Minibinder variants against ribosome maturation factor RimP (Erysipelothrix)

The target is ribosome maturation factor RimP from Erysipelothrix; the sequence shown may be one domain of it.

Target sequence: MEKYLEKIKPTAEALGLDIIDAELISNELLELSIARKDFKPVDLEICAKAGEAFGEALDYEIGLDVGSAGAERVILEEDYDNVVDQYVLIKFKNPIQGADYVEGTVISVDENEVVVSYRQKTALKKIAIERLNIKMLRLAVKV
Starting binder, 81 residues: QIIIEKFNLLGYTIILKKYDSKKFEAELIPNPDKKDGEPVISSIEIKPLKGGTIRVRLPIEKNGKPLFYASVEFKKYIKKN

Here is the predicted structure of the unmutated complex.
């Protein structure tokens, strides 16, 4: 599997993509999960373009399935800075104002806390969550 | 049934439809300007997932041979309470 990832990594970089996960099925099919480096949504057009480019980089030696990373994938703490302006759900270790979580747009991230803007009824509000109080941060789909 | 997405890809018009909370289908319509030799979408696979998403998978073919699959996960078709 690593030999295939080495061949496609330059192509992924050129397309502004990260390979979030890879799995080799029965030595016949390489399944790839991709995300954009700018954290904007991945659509089928991007997956098709990446599939063609990766296939050419591998000279179609192996089958490919190129798909979007999960729309609600968990974001690791080392990547919190990369999700400013993204819609997320954050679960708290300890409740804040009686809530166990918040769902909203990340406004800022610094070394100590993440600030989220969320809607309560008709009002936009902000909440600061200490990094140490974050149980889980994931991308969310605004409905 | 309800049309939930309509979009263009690789010279096709693709229409995703929802019958009820768990039953989906798709139409794959070649556009009039699609040229011979361009990649072909042979089918549309729709798979409901845990957490209320659906995953759409497209086999892409060229010159009668499979090239790769492209897949996307859609969440906005199952509303939160």
């Amino acid at each position: 599997m690593e030999k295939y990832l080495e061949k496609i990594k330059p192509t992924a970089e050129a397309l502004g993509l990260d390979i979030i996960d890879a799995e080799l099925i029965s030595n016949e099919l390489l399944e790839l999960s991709i995300a954009r480096k700018d954290f904007k949504p991945v659509d089928l057009e991007i997956c098709a373009k990446a599939g063609e480019a990766f296939g050419e980089a591998l000279d179609y030696e192996i089958g490919l399935d190129v798909g979007s990373a999960g729309a609600e994938r968990v974001i690791l703490e080392e990547d919190y800075d990369n999700v400013v302006d993204q819609y997320v759900l954050i679960k708290f270790k300890n409740p804040i104002q009686g809530a166990d979580y918040v769902e909203g747009t990340v406004i800022s991230v610094d070394e100590n806390e993440v600030v989220v803007s969320y809607r309560q009824k008709t009002a936009l509000k902000k909440i600061a969550i200490e990094r140490l109080n974050i149980k889980m941060l994931r991308l969310a789909v605004k409905v | 049934q309800i049309i939930i997405e309509k979009f263009n890809l690789l010279g096709y018009t693709i229409i995703l439809k929802k019958y009820d909370s768990k039953k989906f289908e798709a139409e794959l319509i070649p556009n009039p300007d699609k040229k011979d030799g361009e990649p072909v979408i042979s089918s549309i696979e729709i798979k409901p997932l845990k957490g209320g998403t659906i995953r759409v998978r497209l086999p892409i073919e060229k010159n009668g041979k499979p090239l790769f699959y492209a897949s996307v996960e859609f969440k906005k078709y199952i509303k939160k309470n």

All structures and binding outcomes on this page were predicted by a computer model; none was measured in an assay.

1. The first variant carried F68Y/S71L, both on the binder's strand 6. In the starting design, which was also the first working design, F68 packed against A48, G51, E52 and L64 of the target. S71 hydrogen-bonded to target D65 and paired backbone to backbone with target V66 and S68. Assessed for binding to the target, the F68Y/S71L variant was predicted to bind far less strongly than the working design, which stayed unchanged. The model no longer placed the binder with confidence, so there were no new contacts to read. One plausible factor is that leucine cannot make the side-chain hydrogen bond serine made to D65, but the two mutations were not separated.

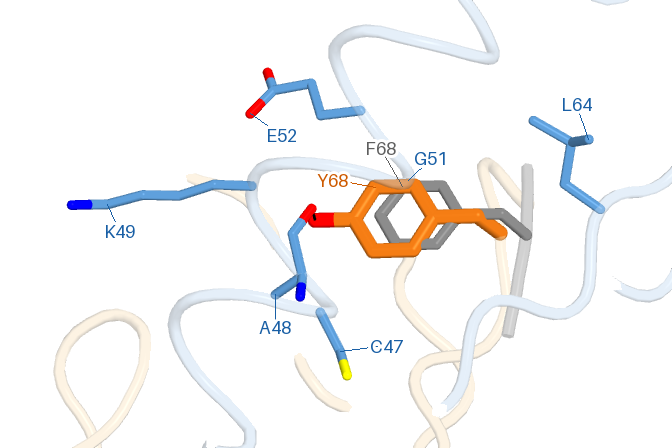
F68Y, with target residues C47, A48, K49, G51, E52 and L64; the old side chain is gray, the new one orange and the target's residues blue. These views use one predicted model apiece and draw its polar contacts as dashes; the description keeps to bonds found in a majority of the models.

2. Next came Y19L/P39L. Y19 is on strand 2 and P39 in a loop, and neither had a steady contact with the target. The consequence of Y19L/P39L for complex formation was a predicted gain, and the variant became the working design. L39 now packed against target E52, while L19 still touched nothing on the target. Elsewhere, binder R55 lost its hydrogen bond to the backbone of target S68. Leucine is more flexible than proline, which may have let position 39 reach the target; what Y19L contributed is unknown.

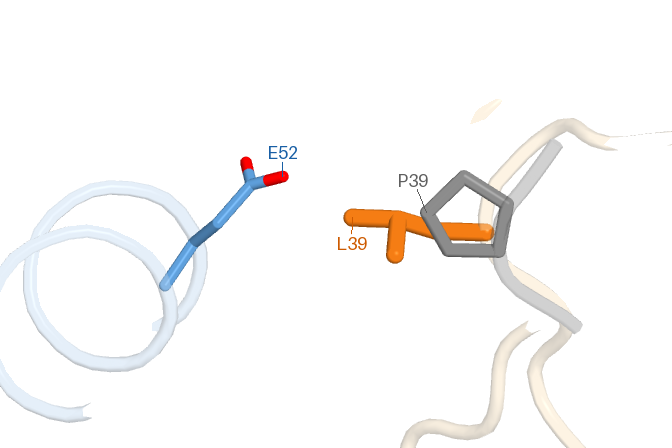
P39L, with target residue E52.

3. V56A/A70R changed strands 5 and 6. V56 made only marginal contact with target L44, whereas A70 sat against target C47 and A48. The two mutations together may render the binder much less potent at binding the target than the working design, according to the model, and they were not kept. No reliable placement on the target came out of the prediction. Arginine is far bulkier than alanine and carries a charge, so it probably did not fit where A70 had packed closely, though V56A may have added to the loss.

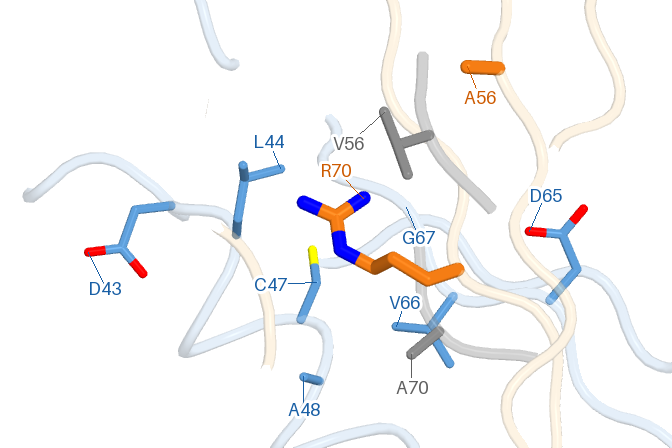
A70R and V56A, with target residues D43, L44, C47, A48, D65, V66 and G67.

4. The R57Q/V72I/E73Y variant altered three binder residues. R57, on strand 5, formed a salt bridge with target D65. On strand 6, V72 packed against target L44, and the backbone of E73 hydrogen-bonded to target S68. When its binding was assessed, this variant was predicted to bind much less strongly than the working design, which was retained. The model gave no trustworthy pose. Glutamine is uncharged and cannot replace the salt bridge to D65, a likely part of the loss, but the shares of V72I and E73Y cannot be told apart from it.

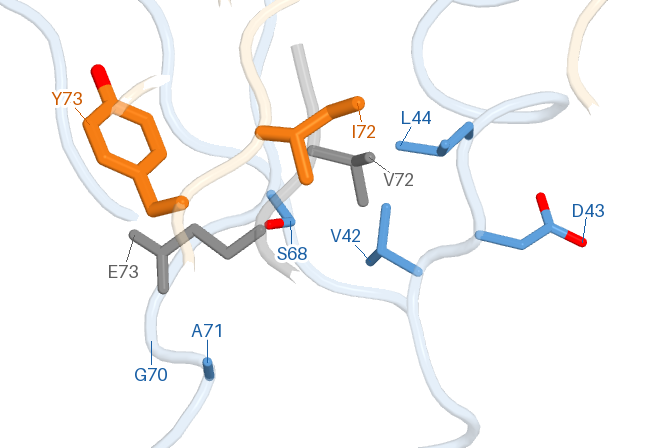
V72I and E73Y, with target residues V42, D43, L44, S68, G70 and A71.

5. L67Y/F68W/Y69I replaced three neighbors on strand 6. L67 packed on target Y60, and F68 on target A48, G51, E52 and L64. Y69 lay against target L29 and D65 and paired through its backbone with target L64 and V66. For complex formation with the target, the predicted consequence of L67Y/F68W/Y69I was a large loss, and the working design stood. Once more the binder could not be placed confidently. Tryptophan is larger than phenylalanine and may have been too big for the space F68 filled, but with three mutations at once this is only a guess.

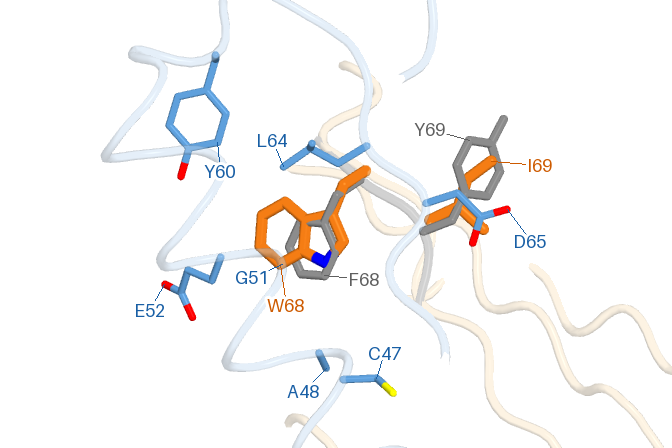
F68W and Y69I, with target residues C47, A48, G51, E52, Y60, L64 and D65.

6. F68H/S71H put histidine at two strand 6 positions. F68 still had its packing on target A48, G51, E52 and L64, and S71 its hydrogen bond to D65 and backbone pairing with V66 and S68. The model's verdict was that F68H/S71H may render the binder less potent at binding the target than the working design, so it was set aside. The pose held this time. H68 kept all four packing contacts and added a hydrogen bond to the backbone of A48; H71 kept its bonds and also packed on target G67. I60 and K62 of the binder gained contacts with A48 and E52, while E73 lost its backbone bond to S68. Histidine is more polar than phenylalanine, which may suit this largely nonpolar patch less well, but the contact list alone does not explain the drop.

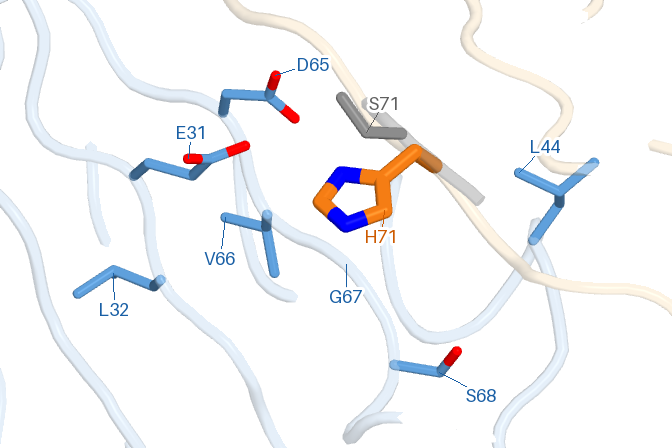
S71H, with target residues E31, L32, L44, D65, V66, G67 and S68.

7. K22D/L58V/V72L combined a loop mutation with one on strand 5 and one on strand 6. K22 had no steady target contact, while L58 and V72 both packed on target L44. Assessed for binding, the variant was predicted to bind the target more strongly than the working design, and it took that place. L72 now packed on D43 as well as L44, V58 had little contact left with L44, and D22 touched nothing. Binder I60 gained packing on A48, though S71 and E73 each lost a backbone bond to S68. Leucine's longer side chain probably explains the added reach at position 72, but the gain belongs to the three mutations together.

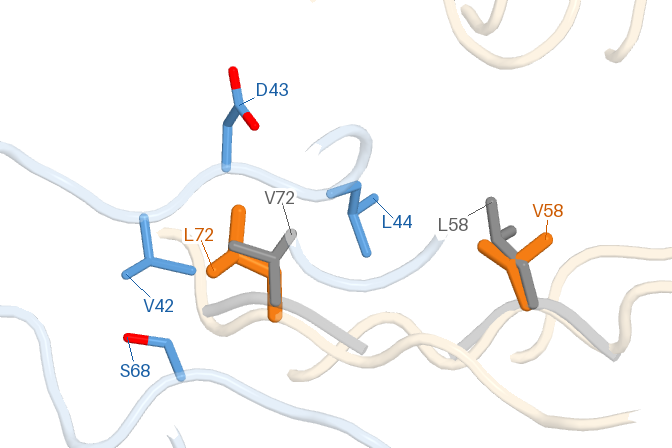
V72L and L58V, with target residues V42, D43, L44 and S68.

8. L67Q/L72Q swapped two strand 6 leucines for glutamine. L67 packed on target Y60, and L72 on target D43 and L44. Consequence for predicted complex formation with the target: about no difference, so the working design was kept. Q67 still packed on Y60. Q72 stayed against D43 and L44 and added a hydrogen bond to the backbone of L44, while S71 regained its backbone pairing with S68. Glutamine is about as long as leucine, and its new hydrogen bond may have offset the loss of a greasy side chain.

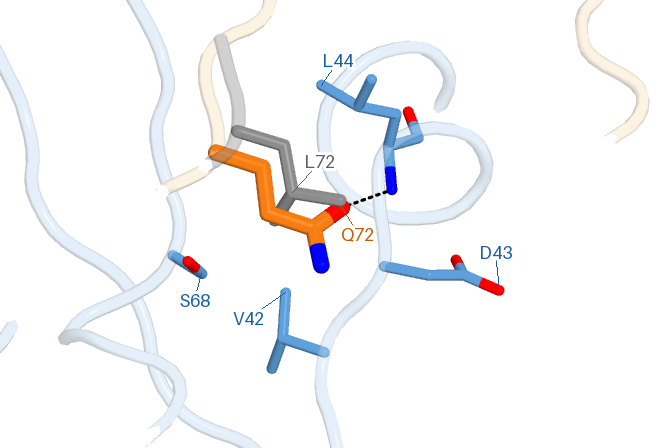
L72Q, with target residues V42, D43, L44 and S68.

9. F7L/L72F touched strand 1 and strand 6. F7 packed on target L44, and L72 on D43 and L44. F7L/L72F may render the binder less potent than the working design at binding the target, by the model's estimate, and was dropped. L7 hardly reached L44, whereas F72 kept its contacts and added S68. Binder R57 also gained a salt bridge with target E31, and S71 a backbone bond with S68. Since leucine is smaller than phenylalanine, the weakened contact at position 7 is one likely cause, but L72F was not tested alone.

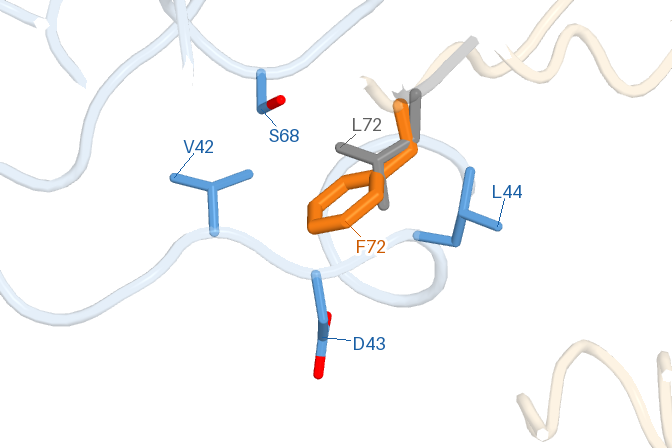
L72F, with target residues V42, D43, L44 and S68.

10. D33E/K62R made two like-for-like charge swaps, one in a loop and one on strand 5. Neither D33 nor K62 had a steady contact with the target. Binding was assessed for this variant too, and it was predicted to be stronger than that of the working design, which D33E/K62R replaced. R62 formed salt bridges with target E52 and E56, while E33 still made no contact. Arginine's positive charge suits a site with two glutamates, and the new contacts point to K62R as the likelier source of the gain.

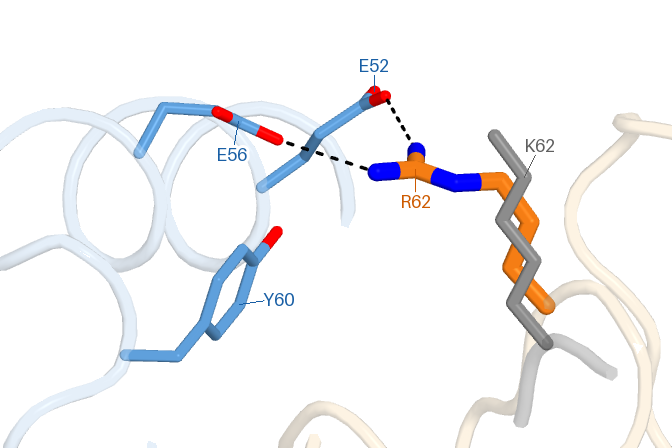
K62R, with target residues E52, E56 and Y60.

11. R57H/R62K changed two arginines on strand 5. R57 formed a salt bridge with target D65, and R62 with E52 and E56. R57H/R62K had a predicted consequence for complex formation of a loss, and the working design remained. H57 kept only a hydrogen bond to D65, and K62 had no steady contact. Binder L10 also stopped packing on A48, despite small gains at V58, S71 and Y77. Weaker charge pairing at both positions is the likely reason, with the two shares unresolved.

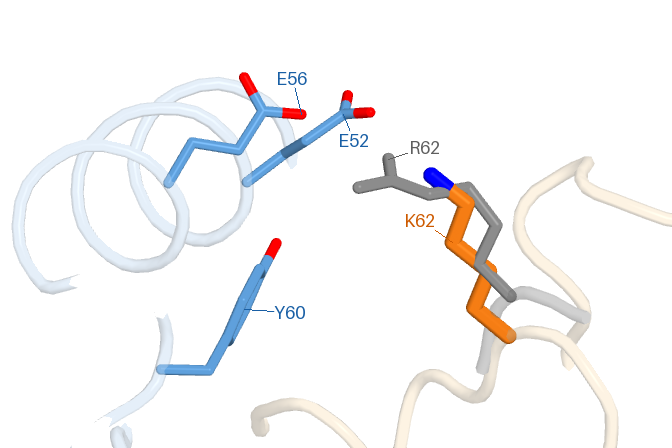
R62K, with target residues E52, E56 and Y60.

12. A70T/K75L paired a strand 6 residue with a loop residue. A70 packed on target C47 and A48, and K75 formed a salt bridge with target E72. The prediction was that A70T/K75L may render the binder far less potent at binding the target than the working design, which was left as it was. T70 kept its packing and added hydrogen bonds to the backbone of A48 and V66, but L75 touched nothing. Binder L10 lost its contacts with E45 and A48, and I60 its packing on A48. Leucine has no charge to pair with E72, yet that alone hardly accounts for so large a drop.

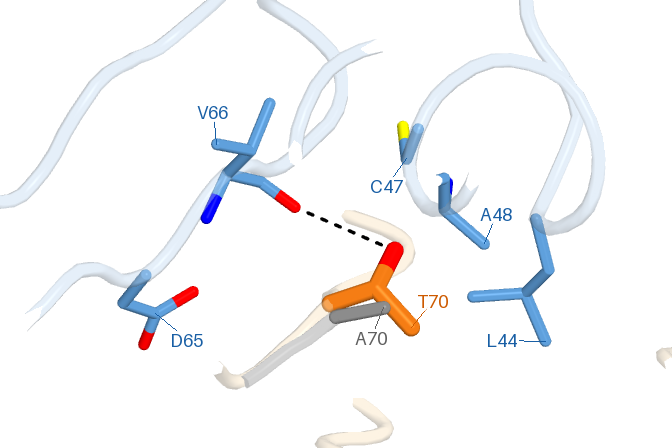
A70T, with target residues L44, C47, A48, D65 and V66.

13. F74I/K76Y fell near the end of strand 6 and in the loop after it, where neither F74 nor K76 had a steady target contact. The variant, assessed for binding to the target, was predicted to bind about as strongly as the working design, and was not carried forward. I74 and Y76 made no steady contact either. Elsewhere, L10 lost its contacts with E45 and A48 and R55 its salt bridge with D65, while V58 gained packing on L44. Positions that do not touch the target would be expected to matter little, though these shifts show they may not be wholly neutral.

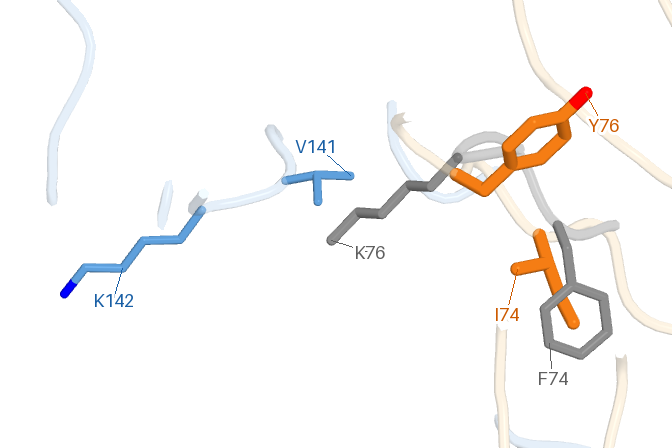
K76Y and F74I, with target residues V141 and K142.

14. F68T/K76R returned to F68, still packed on target A48, G51, E52 and L64, and to K76, which touched nothing. The predicted consequence of F68T/K76R for complex formation with the target was a loss, and the working design was kept. T68 had only slight contact with G51, Y60 and L64, and R76 had none. Binder K65 and P66 moved onto Y60 as L67 left it, and L10 lost its contacts. Threonine is much smaller than phenylalanine and probably left the patch underfilled.

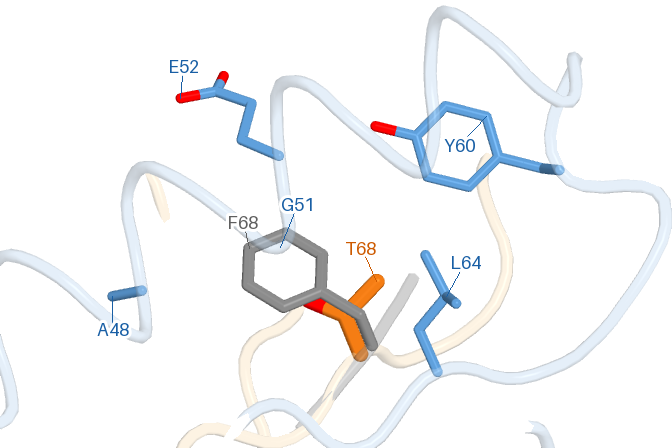
F68T, with target residues A48, G51, E52, Y60 and L64.

15. L67V/Y69R changed two more strand 6 residues. L67 packed on target Y60; Y69 packed on D65 and paired through its backbone with L64 and V66. L67V/Y69R may render the binder less potent at binding the target than the working design, the model suggested, and it was not adopted. V67 still packed on Y60, and R69 kept the old contacts while adding salt bridges with E31 and D65. However, R55 lost its own salt bridge with D65, and L10 and I60 lost contacts too. The new arginine may simply have competed for an acidic residue that was already paired.

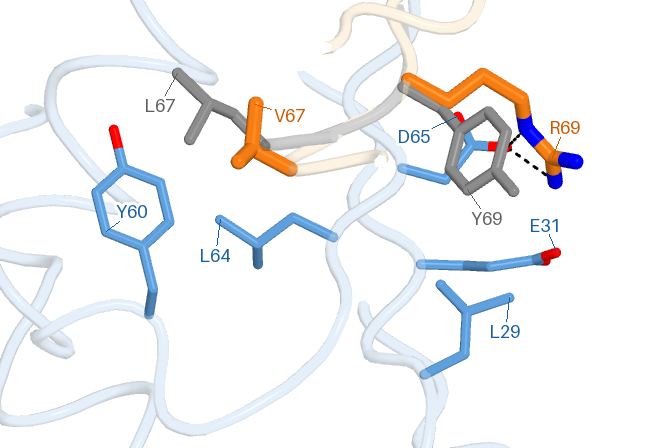
Y69R and L67V, with target residues L29, E31, Y60, L64 and D65.

16. L9K/F68V was the last variant. L9, on strand 1, packed on target L44 and E45, and F68 on A48, G51, E52 and L64. Its binding to the target was predicted to be far weaker than that of the working design, which therefore stood. K9 formed a salt bridge with E45 but no longer packed on L44. V68 touched only G51 and Y60, and R62 lost its salt bridge with E56. Valine is smaller than phenylalanine and likely covered less of the nonpolar patch, though L9K may share the blame.

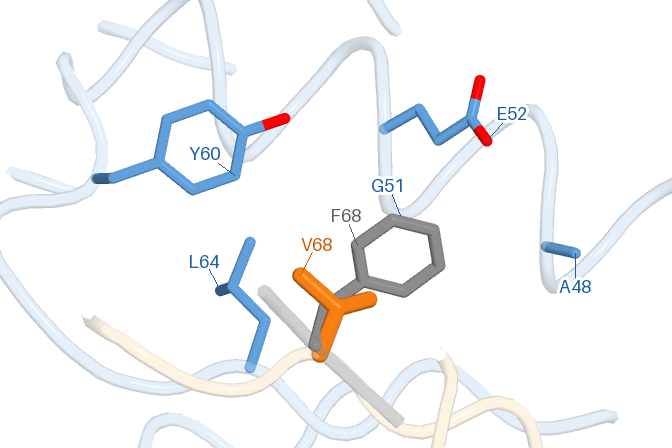
F68V, with target residues A48, G51, E52, Y60 and L64.

The best design overall was the working design set by variant 10. It carries Y19L, K22D, D33E, P39L, L58V, K62R and V72L, and was predicted to bind far more strongly than the starting design.

Final binder: QIIIEKFNLLGYTIILKKLDSDKFEAELIPNPEKKDGELVISSIEIKPLKGGTIRVRVPIERNGKPLFYASLEFKKYIKKN

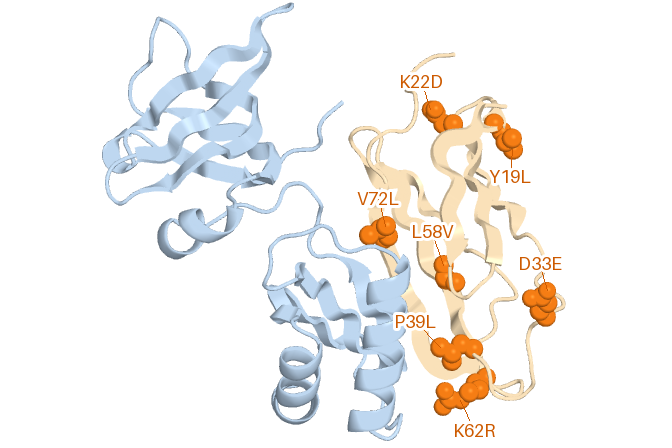
The whole final complex, with the target pale blue, the binder pale orange and the side chains that differ from the start shown as orange spheres.

What this target wants from a binder, as far as the predictions go, is a greasy center with positive charge around it. At position 68 they favor phenylalanine against A48, G51, E52 and L64: tyrosine, tryptophan, histidine, threonine and valine all came out worse, though always alongside another mutation. Position 70 seems to want a small alanine, since arginine and threonine both appeared in much weaker variants. Position 72 appears to accept leucine or glutamine against D43 and L44, while the variants with isoleucine or phenylalanine there did worse. F7 and L9 are best left as nonpolar contacts for L44.

Around that center, the predictions favor arginine at 62 for E52 and E56, arginine at 57 for D65, and probably lysine at 75 for E72. Serine at 71 and tyrosine at 69 are also worth keeping, as no replacement tried there was in a variant that improved. Leucine at 39 is a reasonable way to add contact with E52. Position 67 looks more tolerant, since glutamine kept the packing on Y60 at little apparent cost.

The things to avoid are bulk at position 70, small or more polar side chains at 68, and the loss of positive charge facing the target's acidic residues. An added contact is no guarantee either: several variants gained hydrogen bonds or salt bridges and were still predicted to bind less well. Because every variant combined at least two mutations, these are leanings to test one at a time, not settled rules.